Substitutions in a minibinder against an archaeal phosphoesterase

The surface that this binder covered in the models was a patchwork of helices and loops on a phosphoesterase from unclassified Euryarchaeota. It combined aromatic and aliphatic side chains with acidic residues and accessible backbone. The binder was a helical miniprotein of 63 residues. All structures and changes in binding described here were computed, not measured.

Target sequence: MKIAIVSDIHSNIQALEAVLADIKKTDFDQVLCAGDIVGYGANPNECVRLVSKTAAHAVFGNHELAALTGDTIWMNEHAARAARWTGSVLEQEAKNYLSQLELSMQLDLSNRKIAMYHGSVDSAIEYVYEDGLSLDLFERAKADVLILGHTHVPYVVRFEHGLAVNPGSVGQPRDLDPRASYAILDPLNLTCDIRRVDYNVEEAVASIRAAPLPPFLAERLLMGR

Starting binder sequence: RRTGAEEAERQAMLAKLRKALADVEAAQAAETGEGSEDAKMQRLIHRKEAEILRQMIDMLEKQ

Computed backbone of the complex, before any changes:
Amino acid sequence: MKIAIVSDIHSNIQALEAVLADIKKTDFDQVLCAGDIVGYGANPNECVRLVSKTAAHAVFGNHELAALTGDTIWMNEHAARAARWTGSVLEQEAKNYLSQLELSMQLDLSNRKIAMYHGSVDSAIEYVYEDGLSLDLFERAKADVLILGHTHVPYVVRFEHGLAVNPGSVGQPRDLDPRASYAILDPLNLTCDIRRVDYNVEEAVASIRAAPLPPFLAERLLMGR
Amino acid sequence: RRTGAEEAERQAMLAKLRKALADVEAAQAAETGEGSEDAKMQRLIHRKEAEILRQMIDMLEKQ
Repeated sequence: MKIAIVSDIHSNIQALEAVLADIKKTDFDQVLCAGDIVGYGANPNECVRLVSKTAAHAVFGNHELAALTGDTIWMNEHAARAARWTGSVLEQEAKNYLSQLELSMQLDLSNRKIAMYHGSVDSAIEYVYEDGLSLDLFERAKADVLILGHTHVPYVVRFEHGLAVNPGSVGQPRDLDPRASYAILDPLNLTCDIRRVDYNVEEAVASIRAAPLPPFLAERLLMGR
Repeated sequence: RRTGAEEAERQAMLAKLRKALADVEAAQAAETGEGSEDAKMQRLIHRKEAEILRQMIDMLEKQ
């Protein structure tokens, strides 16, 4: 069994389409999404529609909250402006899908318990980078595989009892590699590979520049920042 | 151990979060439990918003 894991798509339809095309080259069984389908990018409705058709499970991220409520307390000004614009253009079908997502997910696949959160076991908005990922946090998930997103920096960390995985960001990498990031999990063997996928970054940049979004959100895509 | 400036920033953020949570809880108290698909959607959103705000408050209180 092979599980594709995507996260932090951030309305980047060009990156999402490239990732899904790459996933289809693999014999995969399902796609999981660790949240932040929207925010930052220019194509929120297209991304929500595509995720709703392709992900077997998805969790709610902080950009979903901001887009649906207009509440941007934790966000810097660029993120907040993007979230408010996103909320103003989301179609009703997209809002319905996003509003039904849960903050966390527990799954049983290949006799493995898989837990998925956007940020952390304790909070949907906590950043857990590789160096902050403790055994205690992993054990509180009560799972063989813990899936986290939010940081836009991928990792696979092995513990005695399982794996912690962050697939990185499909739509806004922050590890100085502009290529879209996602993961392929084999739950039976407890192995996971991070994949990087070229996509039309220039088209994504042009789409952001053509929308009423802060120009910085386009520029950062070119460098993976 | 935090500086006076850091503690002031922490308290300012807690005040914003507590006000936002109180506003959401007031909106939840005004919900009738019935209604359209829009009302059902709004109840789901309020539940998640309140939960996230409580998580944020808990994290900052433990710092």

The binder's second helix supplied most of the interface, running from the target's Lys95 and Ser99, across Phe60, Leu65 and Leu103, to Trp74 and the loop from Ser123 to Glu126. Its first helix rested against the target's Ile73 and Trp74. Each design was made from, and compared with, the working design, meaning the best one so far.

The first design changed binder lysine 48 to tryptophan and was predicted to destabilize the complex greatly. Lys48 had lain against the target's Phe60 and Leu103 while hydrogen bonding to the backbone of Ser99 and Leu101. The tryptophan could not be placed reliably, so its contacts were unknown, but a rigid, bulky ring was plausibly a poor replacement for a slender chain with a polar tip.

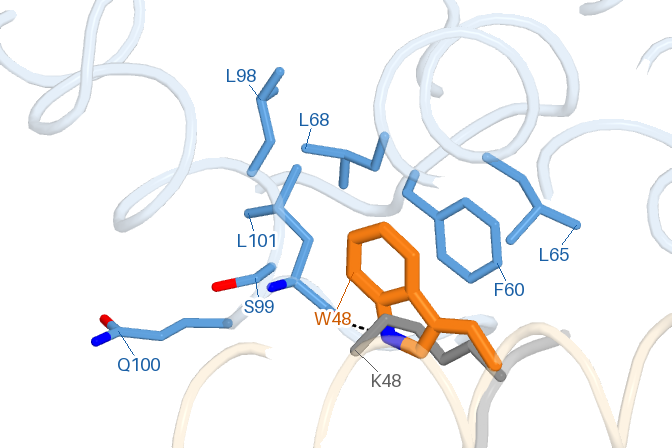
Lysine 48 to tryptophan, with the old side chain in gray, the new one in orange, and target residues including Phe60, Ser99 and Leu101 in blue. In every panel, a dashed line is a polar contact in that particular model; only those that persist from model to model count as bonds in the text.

Changing lysine 48 to glutamine together with glutamate 51 to proline was expected to hurt badly. Gln48 kept the hydrogen bond to the target's Leu101 backbone but lost the one to Ser99. Pro51 still touched the target's Leu103, although proline tends to distort a helix, and several contacts shifted elsewhere along this one. Either substitution could have been responsible.

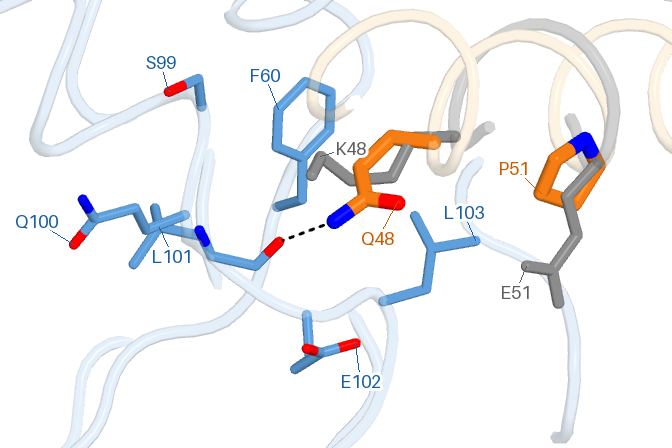
Lysine 48 to glutamine and glutamate 51 to proline, beside target Phe60, Ser99, Leu101 and Leu103.

Aspartate 38 to threonine, paired with lysine 48 to histidine, was predicted to be highly damaging. Asp38 had only grazed the target's Gln92, and threonine found no lasting partner. His48 stayed against the target's Phe60 and Leu103 and bonded to Leu101, but missed the Ser99 backbone. That loss was a plausible cause, though the substitutions were not tested separately.

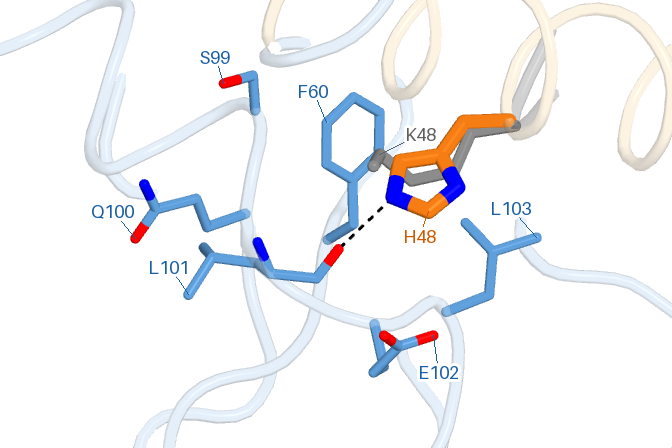
Lysine 48 to histidine, with target Phe60, Ser99, Leu101 and Leu103.

The next design combined glutamate 49 to phenylalanine with methionine 56 to leucine, and it was predicted to destabilize the complex. Glu49 had touched the target's Leu65 and Thr69, with its negative charge close to that of Asp71. Phe49 removed this pairing and reached Asp71 and Trp74 as well, while Leu56 kept methionine's contacts with the target's Trp74 and Ile125. Binder Met13 lost touch with target Ile73, but otherwise the contacts offered little explanation.

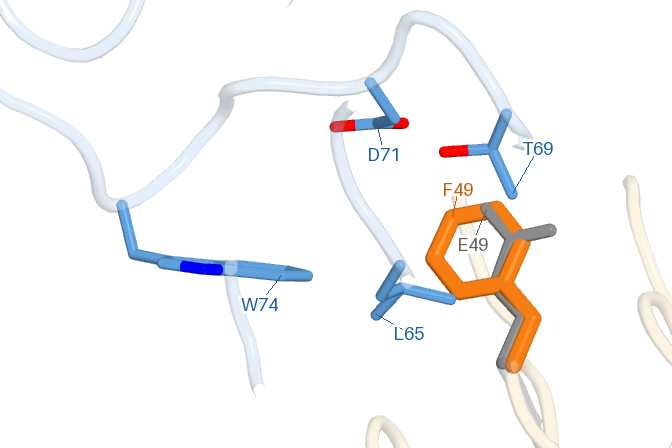
Glutamate 49 to phenylalanine, among target Leu65, Thr69, Asp71 and Trp74.

On its own, methionine 59 to tryptophan was expected to hurt. Methionine had spanned the target's Ser123 and Glu126, whereas tryptophan met only Glu126. A flexible chain probably followed this loop better than a broad ring could.

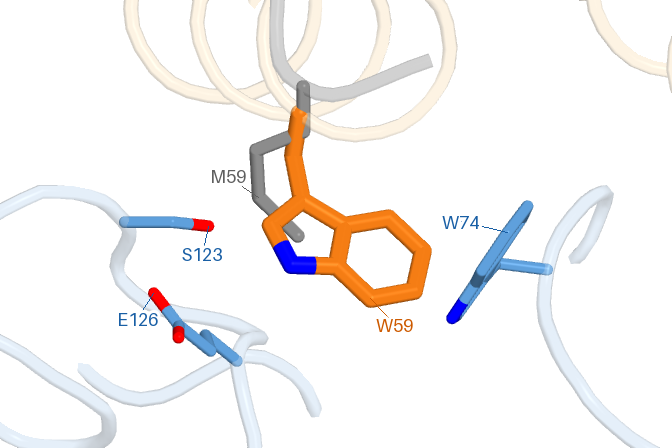
Methionine 59 to tryptophan, near target Trp74, Ser123 and Glu126.

Arginine 47 to lysine and lysine 48 to arginine were together predicted to destabilize the complex severely. Position 47 lost its salt bridge to the target's Glu102. Arg48 leaned on Glu102 and kept the bond to the Leu101 backbone, but not the one to Ser99. Preserving charge had not preserved the interactions, presumably because lysine and arginine differ in reach and shape.

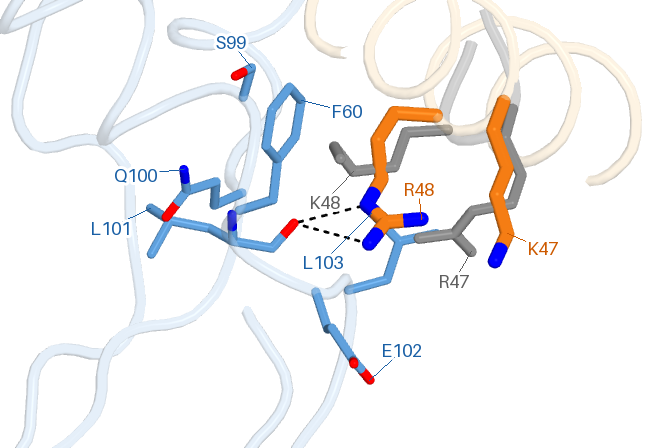
Arginine 47 to lysine and lysine 48 to arginine, with target Phe60, Ser99, Leu101 and Glu102.

When arginine 47 was changed to leucine, predicted binding stayed about the same. The salt bridge to the target's Glu102 disappeared, and leucine formed nothing lasting in its place. The bridge therefore seemed dispensable, as exposed ion pairs often are, and its loss was unlikely to explain the preceding result. The starting sequence remained the working design.

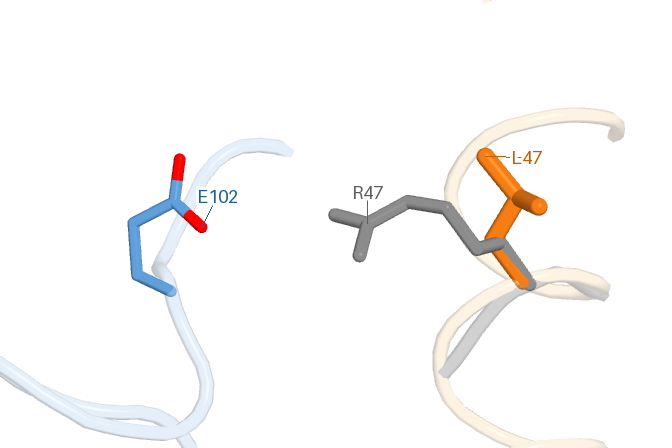
Arginine 47 to leucine, opposite target Glu102.

A design carrying glutamate 49 to glutamine and isoleucine 52 to methionine was predicted to stabilize the complex. Gln49 stayed on the target's Leu65 and Thr69 and replaced the like-charge encounter with Asp71 by a hydrogen bond. Met52 retained isoleucine's contacts with the target's Phe60, Leu65, Leu103 and Ala124 and extended to Asn62, while binder Met59 picked up target Ile125. Relief of repulsion, fuller packing or both could have contributed. This became the working design, and both substitutions were carried forward.

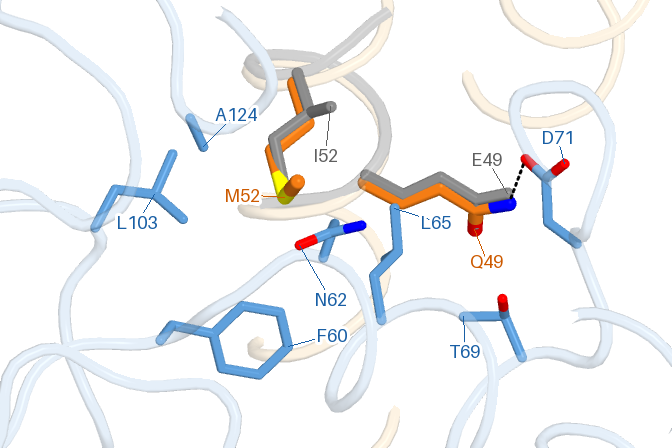
Glutamate 49 to glutamine and isoleucine 52 to methionine, with target Phe60, Asn62, Leu65, Asp71 and Leu103.

Methionine 41 to leucine, made alongside methionine 56 to phenylalanine, was predicted to be damaging. Position 41 moved from the target's Lys95 to Asn96 and Ser99, and Phe56 remained on Trp74 and Ile125. Binder Leu53 gained contact with Trp74, but binder Met13, Leu44 and Met59 parted from target Ile73, Ser99 and Ile125, respectively. These scattered losses suggested a less comfortable fit, which could not be traced to either substitution alone.

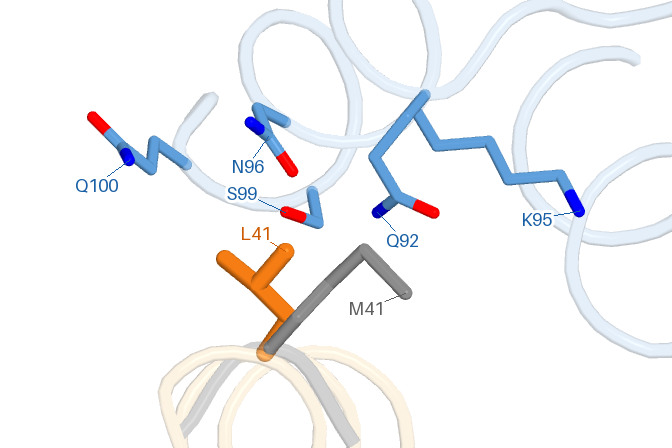
Methionine 41 to leucine, along target Lys95, Asn96 and Ser99.

In the first helix, alanine 20 to glutamine was predicted to be tolerated, with no clear gain. Alanine had just brushed the target's Asp71 and Ile73, and the longer glutamine settled against Asp71. The added contact apparently counted for little, and the substitution was not kept.

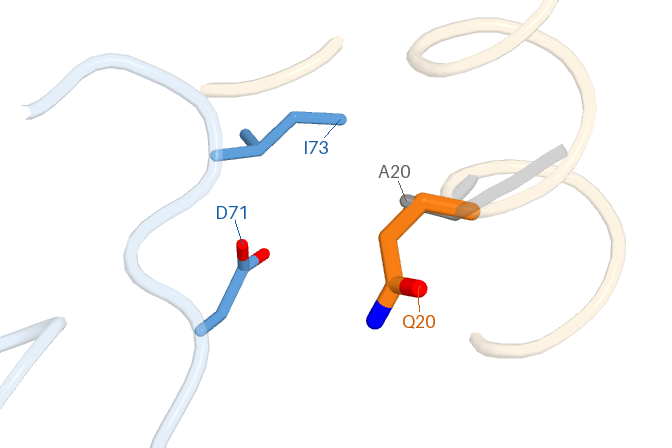
Alanine 20 to glutamine, beside target Asp71 and Ile73.

Glutamine 49 to histidine was expected to help. Like glutamine, histidine touched the target's Leu65 and Thr69 and hydrogen bonded to Asp71, but it also packed against that aspartate. The earlier phenylalanine had offered a ring without a hydrogen bond, so the site seemed to favor having the two together. His49 joined Met52 in the working design.

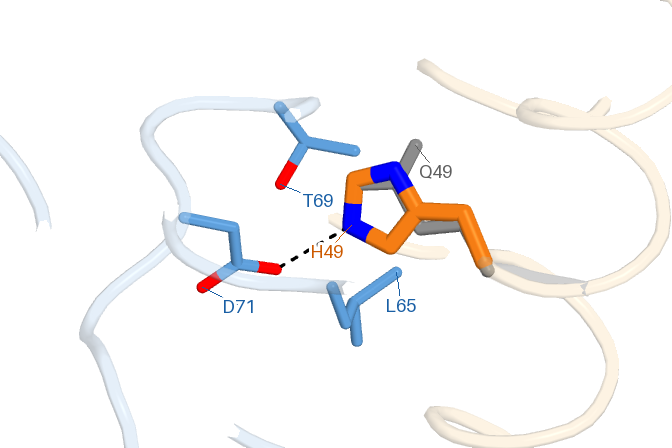
Glutamine 49 to histidine, with target Leu65, Thr69 and Asp71.

Changing leucine 60 to serine was predicted to be neutral and was not carried forward. Leucine had rested on the target's Trp74, which the small, polar serine scarcely reached. This contact near the helix end may have mattered little because binder Leu17 and Met56 also covered Trp74.

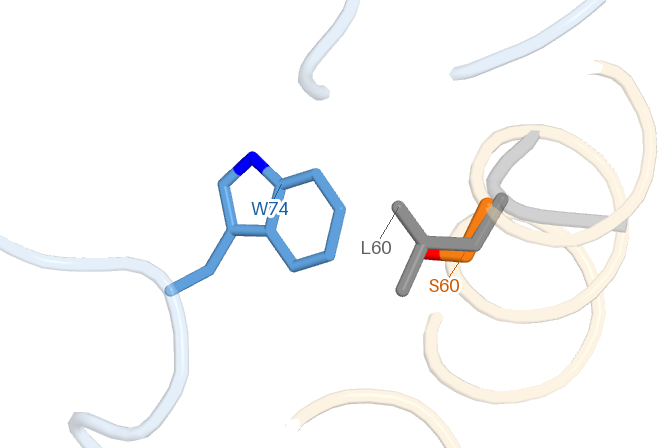
Leucine 60 to serine, next to target Trp74.

Glutamate 51 to glutamine with methionine 52 to glutamate was predicted to be severely damaging. Position 51 stayed on the target's Leu103. Glu52 formed hydrogen bonds to the target's Ser123 and the Ala124 backbone but gave up methionine's contacts with Phe60 and Asn62. Binder Gln55 lost its own bond to Ala124, and binder Met41 and Lys48 lost some packing. Burying a charge among nonpolar residues may have cost more than the new bonds returned, although Glu52 was not tested alone.

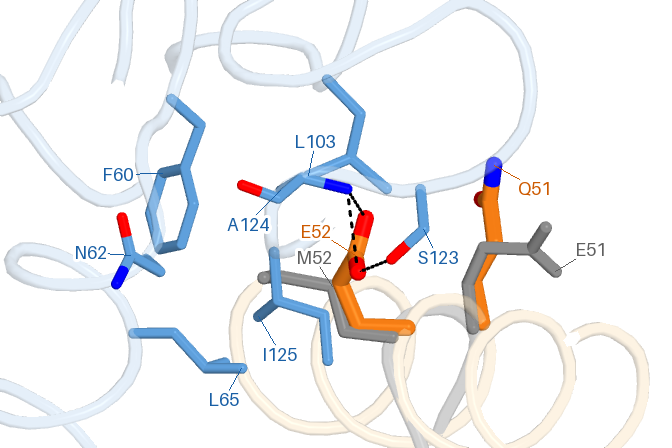
Glutamate 51 to glutamine and methionine 52 to glutamate, among target Phe60, Leu65, Leu103, Ser123 and Ala124.

Aspartate 38 to phenylalanine was expected to make no real difference. Aspartate had barely reached the target's Gln92, and the ring made no persistent contact, consistent with a position at the fringe of the interface. The working design kept Asp38.

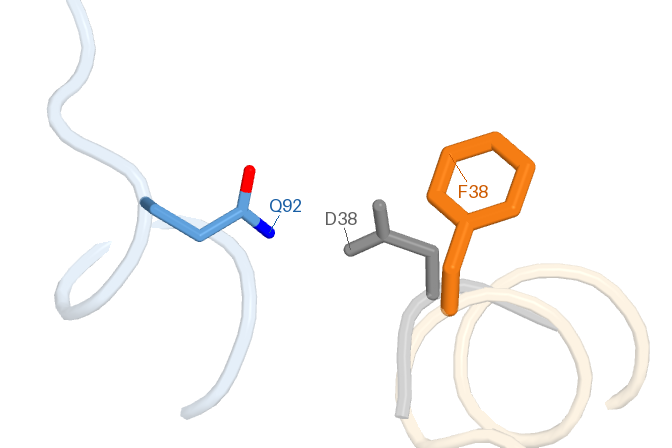
Aspartate 38 to phenylalanine, with target Gln92.

Combining leucine 44 to isoleucine with lysine 48 to arginine was predicted to destabilize the complex. Leu44 had sat against the target's Ser99 and Gln100, which isoleucine only skimmed. Arg48 formed a salt bridge with the target's Glu102 as binder Arg47 lost its own, and it again lacked the bond to the Ser99 backbone. Binder Met41 gained contact with Ser99, while Met52 slipped off target Ala124. Both substitutions gave up interactions, so either could have contributed.

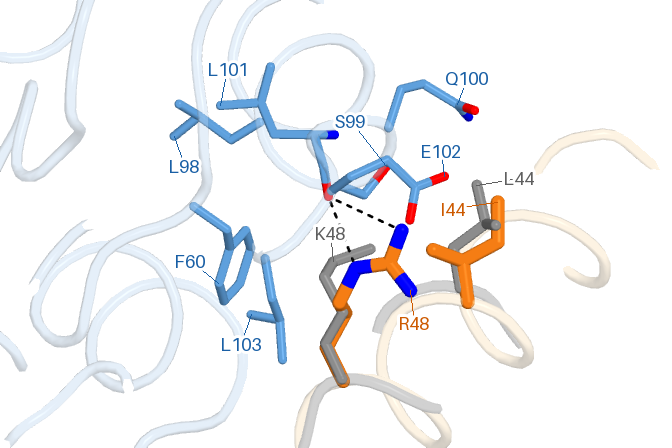
Leucine 44 to isoleucine and lysine 48 to arginine, near target Ser99, Gln100, Leu101 and Glu102.

The best design overall differed from the start by glutamate 49 to histidine and isoleucine 52 to methionine. It was predicted to form a far more stable complex than the starting binder, and its interface was modelled with confidence.

Final binder sequence: RRTGAEEAERQAMLAKLRKALADVEAAQAAETGEGSEDAKMQRLIHRKHAEMLRQMIDMLEKQ

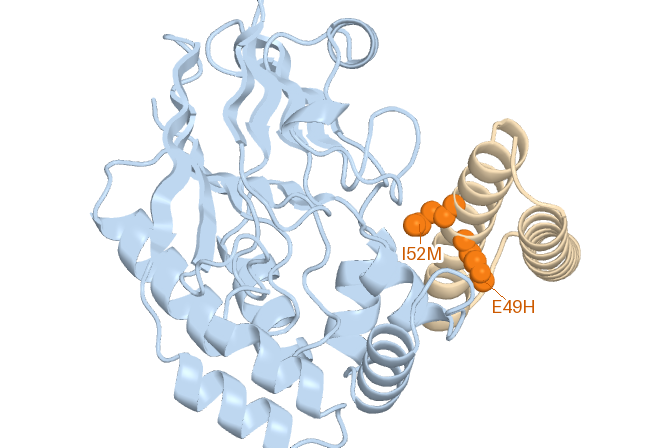
The whole final complex, with the target in pale blue, the binder in pale orange, and the substituted His49 and Met52 side chains as orange spheres.

The predictions favored an interface centered on binder positions 48, 49 and 52. At 48 they favored lysine, the only residue tried that was seen to bond to the backbone of both target Ser99 and Leu101. Every design replacing it fared worse, though most carried another substitution. At 49 they favored a side chain able to hydrogen bond to target Asp71 without repelling it, histidine above all. At 52, judging from paired substitutions, they favored a flexible nonpolar chain such as methionine against target Phe60, Leu65 and Leu103.

Around this center, the predictions favored keeping binder Met59 and gave no reason to replace Met41, Leu44 or Met56, while positions 20, 38, 47 and 60 tolerated the substitutions tried. They argued against tryptophan at 48 or 59 and, less directly, against proline within the second helix or a negative charge at 49 or 52.